# Interface changes in an antibody Fv against a Flavobacteriaceae sorting-domain protein

The target is a secretion system C-terminal sorting domain-containing protein from Flavobacteriaceae.

Target sequence: MKKIYILFLMTFCLLVSAQEKVVNLPMQNSNIPQIADFKLYPNPVADRTVYITTKENKAKDIVVYNIFGEVVLKQRLIAKQLNISKLIPGMYLMQVTENKKTVTRKLVVK

Starting Fv: VH: QVQLVQSGAEVKKPGASVKVSCKASGYNFKYIAMHWVRQAPGQGLEWMGETFLALEKLTYNEKFKGKATMTRDTSTSTAYMELSSLRSEDTAVYYCTIRLPGRPWLAYWGQGTLVTVSS VL: DIVMTQTPLSLSVTPGQPASISCRSSQSLVNSDGNTYLEWYLQKPGQSPKLLIYKVSNRASGVPDRFSGSGSGTGFTLKISRVEAEDVGVYYCFQRKDYPATFGGGTKLEIK

Here is the predicted structure of the unmutated complex.
């Protein structure tokens, strides 16, 4: 009985780890801009919030990288408003995916 | 396939300049920082600086300011390191290198360019 | 500048035996994001450097599991559990937490 639950828990942990195995793909893309009317503002940003709008304004997957290439923010965004209060002042790369299209922009946090 | 292919060896006289190239392929050139590293004969590695086009960032090791000029041409995906007013102490192998983010990290180095400065 | 001090300057190791290389930084390598930006490189004779370890203890792609890194703050160690002939070369620690990024002086590994 308990052995079955332990196997499920270990299997679940392995699946979570596998989901985090993203190797280089987002940065190796052709990076052709394909999201119509993409806007990221304000930039530079001094407050805790940035706005991301597109022509379609559908759900977006957001990944923010620091200058070392580490992921410092990862969020699925349904609204237009993104909370960036976790980001210390500095320069970042923000990658936005909407409807299987990806764009990358510099983000400057003051 | 990520590649960094550098220009061939150069022999220069003191006072001349040289421009080393590093042609990149297989990744998004704008969104990955490029570093330059030198190695004098029989010596260790020394970091010279980096360019990060997407962040509009250009950082030199203070030791090489005024000696080295790093530039990049996005149309050809080529980075350049120009060394001015060459002296014999500038004799070294010069490397370009990048790191692609991910798990695990991937690092790529050019093959190196030997610059020899002799009278 | 952050000074990186490696010890020993050279090692001579019998094949199959372990090896250990130390690196000490003059300042903490812990960044404000909580990561420790310490790397290890191997330069085999006549070759460009190759990344072995990043962020203290993570093996780069294609690096055998006989290589391991450890440490924290200012003190770091690279270990090779069983040295092979192909491990010959010069090992460098490297920090990129602060500008200028700096290498250690290198540790030469030879086969006895």
């Amino acid at each position: 009985m308990k052995k079955i639950y332990i196997l499920f828990l270990m299997t679940f942990c392995l699946l979570v780890s596998a989901q985090e195995k993203v190797v280089n793909l987002p940065m190796q893309n052709s990076n052709i801009p394909q999201i119509a009317d993409f806007k990221l503002y304000p930039n530079p940003v001094a407050d805790r919030t940035v706005y991301i709008t597109t022509k379609e304004n559908k759900a977006k997957d957001i990944v923010v990288y620091n200058i070392f290439g580490e992921v410092v923010l990862k969020q699925r965004l349904i609204a237009k408003q993104l909370n960036i209060s976790k980001l210390i002042p500095g320069m970042y790369l923000m990658q936005v995916t909407e409807n299987k299209k990806t764009v990358t922009r510099k983000l400057v946090v003051k | 396939q990520v590649q960094l292919v550098q220009s061939g060896a150069e022999v220069k006289k003191p006072g001349a300049s040289v421009k080393v190239s590093c042609k990149a392929s297989g990744y998004n050139f704008k969104y990955i920082a490029m570093h330059w590293v030198r190695q004098a004969p029989g010596q260790g590695l020394e970091w010279m600086g980096e360019t990060f086009l997407a962040l509009e960032k250009l950082t030199y090791n203070e030791k090489f300011k005024g000696k080295a000029t790093m530039t990049r041409d996005t149309s050809t995906s080529t980075a350049y390191m120009e060394l001015s007013s060459l002296r014999s102490e500038d004799t070294a192998v010069y490397y370009c290198t990048i790191r692609l983010p991910g798990r695990p990290w991937l690092a790529y180095w050019g093959q190196g360019t030997l610059v020899t400065v002799s009278s | 500048d952050i000074v990186m001090t490696q010890t020993p300057l050279s090692l001579s190791v019998t094949p199959g035996q372990p090896a250990s290389i130390s690196c000490r930084s003059s300042q903490s390598l812990v960044n404000s994001d909580g990561n420790t930006y310490l790397e290890w490189y191997l330069q085999k004779p006549g070759q460009s450097p190759k990344l072995l370890i990043y962020k203290v203890s993570n093996r780069a792609s294609g690096v055998p599991d006989r290589f391991s890194g450890s440490g924290s703050g200012t003190g770091f160690t690279l270990k090779i559990s069983r040295v092979e002939a192909e491990d010959v070369g010069v090992y460098y620690c490297f920090q990129r937490k602060d500008y200028p990024a700096t290498f250690g002086g290198g540790t030469k590994l030879e086969i006895k």

The starting site comprises the target loop from N66 to E70 and the strand residues M91, L93, T104 and K106. Binder residues are marked HC (heavy chain) or LC (light chain), unmarked residues are the target's, and numbering is sequential along each chain. All structures and outcomes are computed predictions about the interface, not measurements. Each variant is built on and compared with the reference, the best design so far.

## CDR-H3 and the target loop

Variant 1, HC W105R, replaces a tryptophan that hydrogen-bonds to E70. The swap is predicted to improve binding and is carried forward. The pose shifts and the arginine forms a salt bridge with E70, suggesting that a positive charge suits this acidic spot better than a neutral donor.

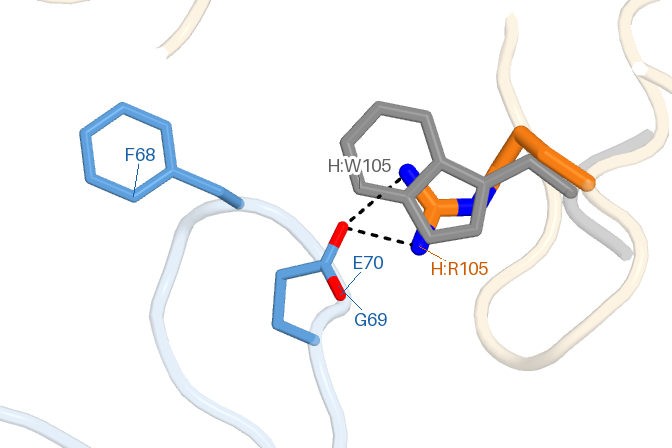
HC W105R beside F68, G69 and E70, with the old side chain gray, the new one orange and target residues blue. Only one of the repeated predictions is pictured each time, with dashes for its possible hydrogen bonds; the description keeps to bonds found in a majority of the models.

Variant 2, HC R103Y, changes another arginine that is salt-bridged to E70. Predicted binding improves, making this the reference. In an adjusted pose, the tyrosine lies against E70 and V71 and hydrogen-bonds to E70 and the V71 backbone, while HC P101 reaches L25. With HC R105 nearby, a ring offering both surface and a hydroxyl may be more useful than another charge.

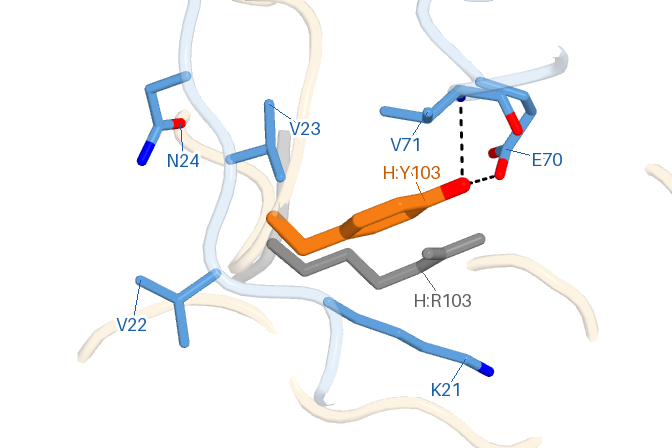
HC R103Y with target residues K21 to N24, E70 and V71.

## CDR-H1 and the light-chain rim

Variant 3 combines HC I32L + LC N35Y + LC D98N. In the reference, HC I32 grazes L25, LC N35 grazes E70, and LC D98 has no lasting contact. The combination is predicted to impair binding and is dropped. LC Y35 settles against E70 and HC Y27 against L25, but the shifted pose separates HC Y103 from E70 and HC P101 from G69. These losses may outweigh the gains, though no single swap can be blamed.

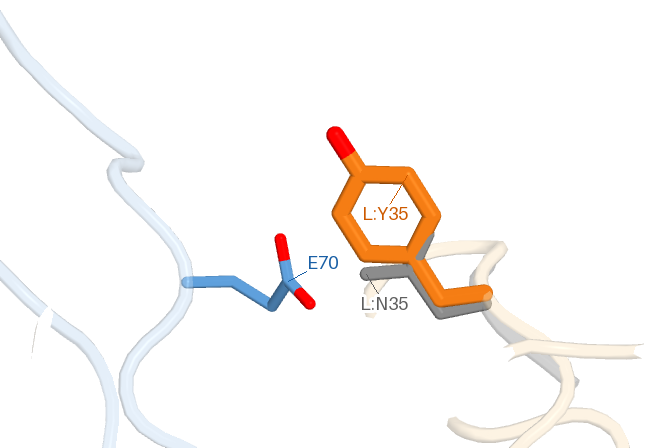
LC N35Y next to target E70.

Variant 4, HC Y27F, removes the hydroxyl from a tyrosine that just brushes M27. Predicted binding is about the same, so the reference stands. As the pose moves, the phenylalanine meets V22 and LC R96 hydrogen-bonds to the F68 backbone. HC P101 leaves L25 and G69 and HC Y103 loses its E70 hydrogen bond, so the changes plausibly cancel.

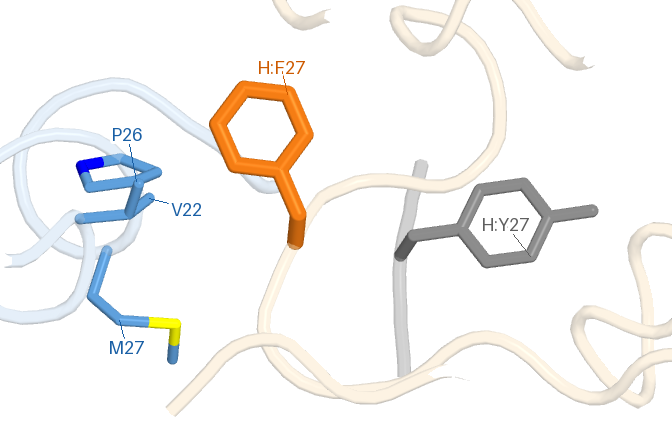
HC Y27F among target V22, P26 and M27.

## The strand surface and the target loop

Variant 5, HC L55P, alters a leucine nestled among I67, M91, L93 and K106. It is predicted to impair binding severely and is discarded. No reliable pose emerges, so the new contacts are unknown. Proline has less reach than leucine and restricts the backbone, either of which could disrupt the fit of CDR-H2.

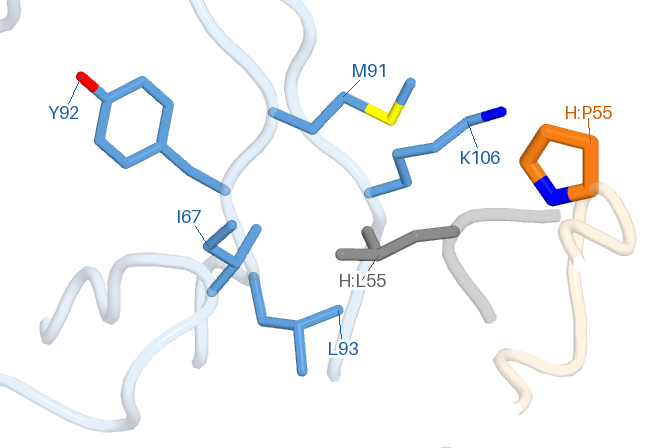
HC L55P with target I67, M91, L93 and K106.

Variant 6 is LC Y37F, at a tyrosine that hydrogen-bonds to N66 and rests against F68 and E70. Predicted binding is greatly impaired, and the tyrosine stays. The variant cannot be placed on the target with confidence. Because only the hydroxyl is removed, its bond to N66 is probably important.

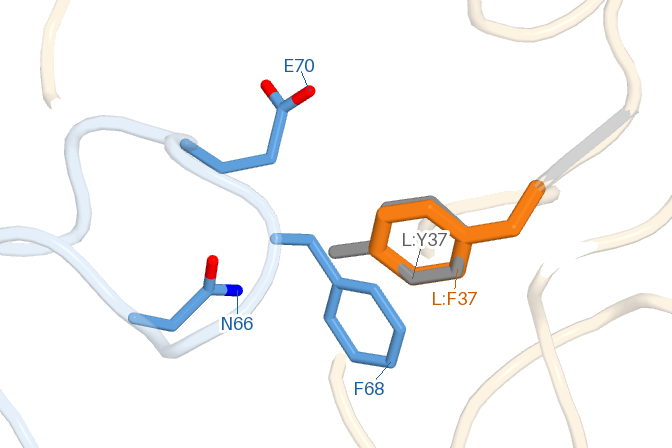
LC Y37F beside target N66, F68 and E70.

In variant 7, HC G102Y adds a side chain where the binder's backbone hydrogen-bonds to that of G69. The swap is predicted to impair binding sharply and is not kept. The bound arrangement is uncertain, but such a close approach may need glycine's small size or backbone freedom.

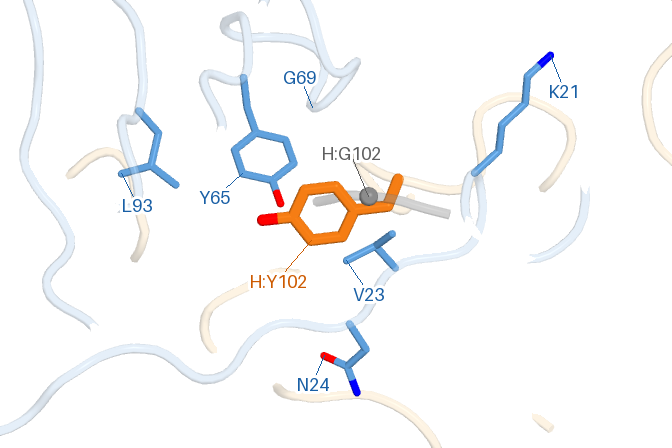
HC G102Y with target residues including V23, Y65, G69 and L93.

Variant 8 joins HC A54L + LC D33N + LC N35D. HC A54 lightly contacts L93 and K106, LC D33 hydrogen-bonds to N66, and LC N35 skims E70. Together the swaps are predicted to impair binding strongly, and none is retained. No dependable pose is found. Crowding by HC L54, a changed bond to N66 and repulsion between LC D35 and E70 are all possible causes that this variant cannot separate.

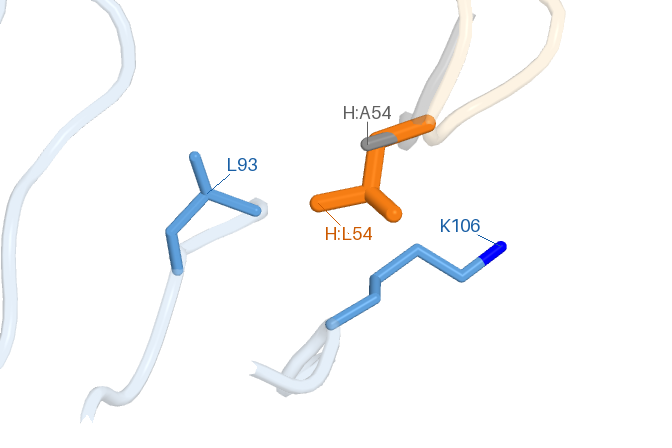
HC A54L beside target L93 and K106.

Variant 9, LC N31L, replaces an asparagine in marginal contact with F68. Predicted binding is impaired, and the reference holds. The leucine does press against F68, and HC Y103 meets V22, but the pose shifts and HC P101 leaves L25. These contacts do not clearly explain the decline.

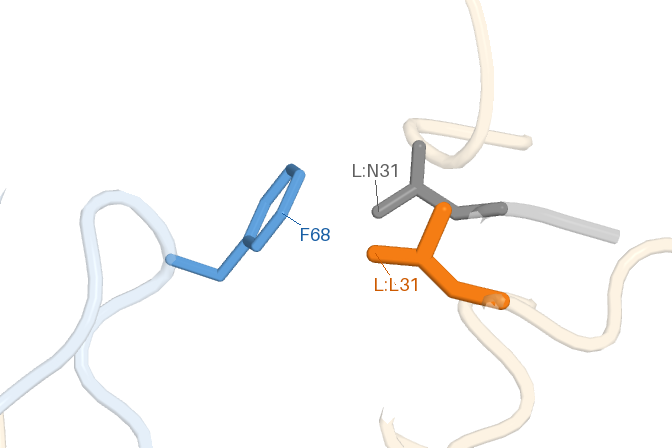
LC N31L next to target F68.

Variant 10, LC Y37V, returns to the tyrosine that engages N66, F68 and E70. Valine is predicted to impair binding heavily and is rejected. It yields no trustworthy pose and offers neither ring nor hydroxyl. Taken with the phenylalanine result, this suggests that hydrophobicity alone is insufficient here.

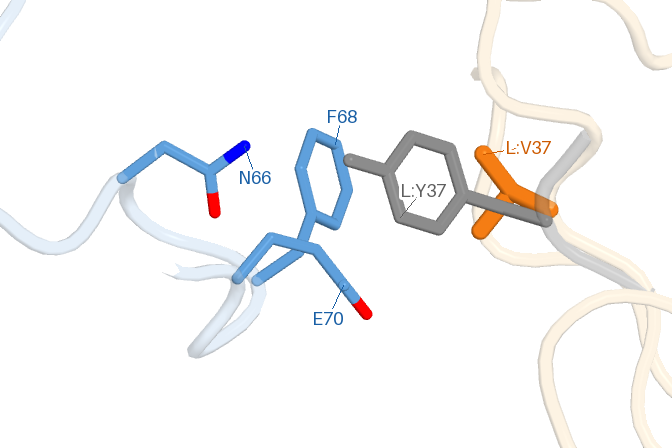
LC Y37V with target N66, F68 and E70.

Variant 11, HC L55W, enlarges the residue lying against I67, M91, L93 and K106. The swap is predicted to impair binding, so leucine remains. Tryptophan keeps M91 and K106 and adds Y92 but gives up I67 and L93. HC F52 also loses L93, and HC P101 loses L25 and G69. The bulky ring seems to fit only by displacing the binder.

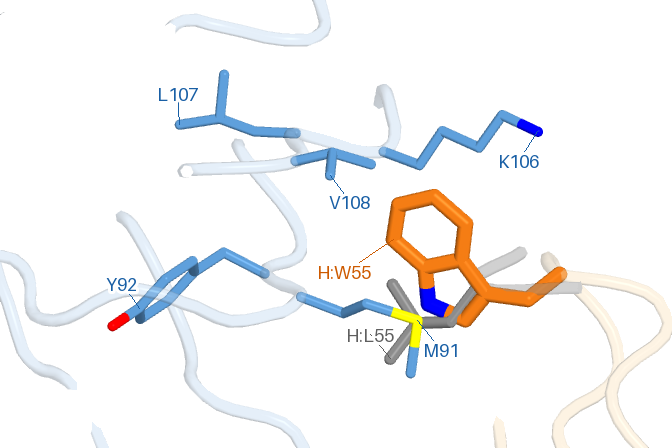
HC L55W among target M91, Y92 and K106 to V108.

Variant 12, HC L55K, puts a charge in place of that leucine beside I67, M91, L93 and K106. A large impairment of binding is predicted, and the swap is set aside. No well-defined complex results. Lysine would probably bury its charge among nonpolar residues, close to the like-charged K106.

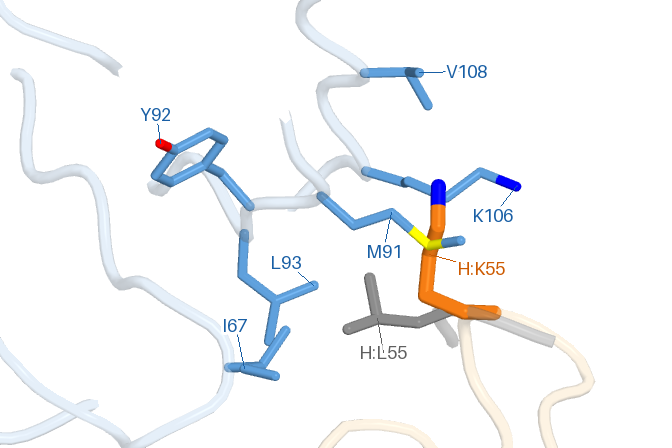
HC L55K with target I67, M91, L93 and K106.

Variant 13, HC Y103W, exchanges the tyrosine that contacts and hydrogen-bonds to E70 and V71. It is predicted to impair binding and is not adopted. In the altered pose, tryptophan merely grazes V22, and HC P101 loses L25. The larger ring apparently cannot reproduce tyrosine's fit or hydrogen bonds.

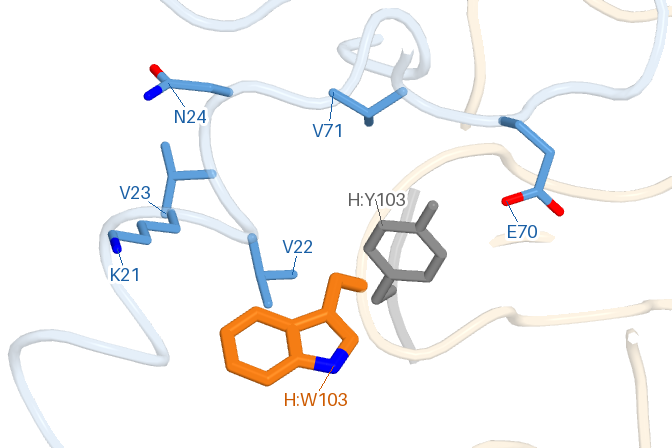
HC Y103W with target K21 to N24, E70 and V71.

## The periphery and the target's N-terminal segment

Variant 14 combines HC N28D + HC A33I + LC N35Y. HC N28 rests on Q28, HC A33 makes no persistent contact, and LC N35 only brushes E70. The set is predicted to improve binding and becomes the reference. HC D28 stays on Q28, HC I33 lightly touches I67, F68 and G69, and LC Y35 skims E70 and V71.

The pose also shifts, bringing HC Y31 onto M27, HC K57 onto I67 and LC R96 into a hydrogen bond with the F68 backbone. HC L55 loses M91, HC P101 loses L25, and HC Y103 loses its E70 hydrogen bond. The benefit may come from this overall reseating and cannot be assigned to one swap.

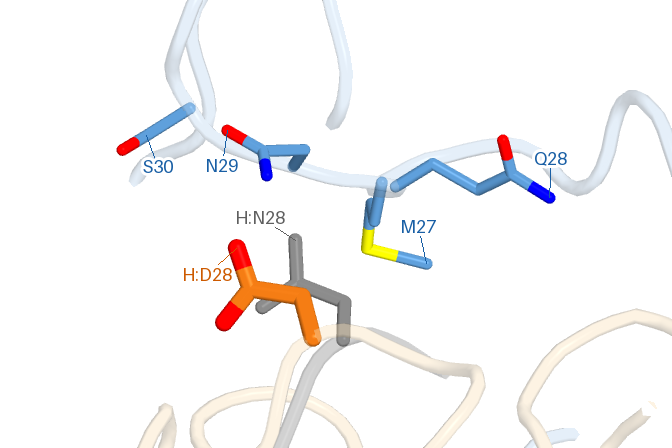
HC N28D beside target M27, Q28, N29 and S30.

Variant 15 is HC K57L + HC L106F + LC D98N. HC K57 lies against I67 and M91, HC L106 against E20, and LC D98 has no stable partner. Predicted binding is essentially unchanged, and the reference is kept. HC L57 retains only M91, neither HC F106 nor LC N98 holds a contact, and LC Y35 gains a hydrogen bond to the V71 backbone, perhaps offsetting the losses.

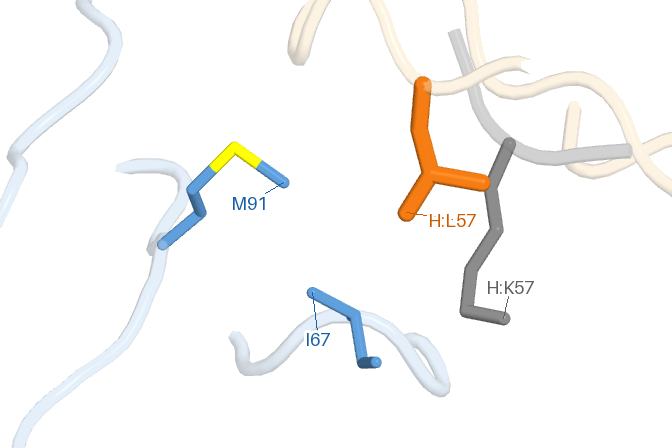
HC K57L beside target I67 and M91.

Variant 16 isolates HC L106F, at the leucine adjoining E20. It is predicted to leave binding much as it was and is not carried forward. The phenylalanine contacts V23 instead, and HC L100 meets L25, apparently an even trade.

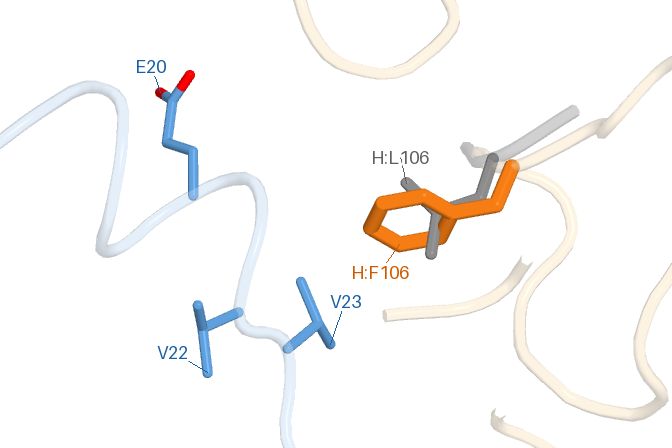
HC L106F with target E20, V22 and V23.

## The complete interface

The best design is variant 14, carrying HC N28D + HC A33I + HC R103Y + HC W105R + LC N35Y. Its predicted binding is far better than that of the starting Fv, and its interface is modelled with moderate confidence.

Final Fv: VH: QVQLVQSGAEVKKPGASVKVSCKASGYDFKYIIMHWVRQAPGQGLEWMGETFLALEKLTYNEKFKGKATMTRDTSTSTAYMELSSLRSEDTAVYYCTIRLPGYPRLAYWGQGTLVTVSS VL: DIVMTQTPLSLSVTPGQPASISCRSSQSLVNSDGYTYLEWYLQKPGQSPKLLIYKVSNRASGVPDRFSGSGSGTGFTLKISRVEAEDVGVYYCFQRKDYPATFGGGTKLEIK

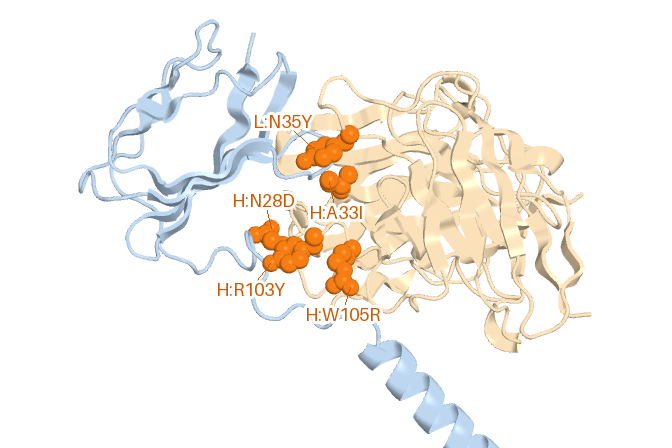
The final complex, with the target pale blue, the binder pale orange and side chains that differ from the start as orange spheres.

At the target loop, the predictions favor precise polar contacts: a tyrosine at LC 37 bonded to N66, and a glycine at HC 102 against the G69 backbone. LC D33 at N66, LC K55 at E70 and LC R96 at F68 surround them, though none is varied alone. On the strands, they favor a medium-sized aliphatic residue, HC L55, flanked by aromatic HC Y31 and HC F52 and a salt bridge from HC E56 to K106.

In CDR-H3, tyrosine is preferred at HC 103 and arginine at HC 105, although their partners depend on the pose: both first engage E70, but in the final model HC Y103 lies on P26 and HC R105 pairs with E20. Added hydrophobicity alone brings no predicted gain at HC 27 or LC 31. The changes the predictions most clearly disfavor are removing the LC Y37 hydroxyl, adding bulk at HC G102, and replacing HC L55 with proline, lysine or, less severely, tryptophan.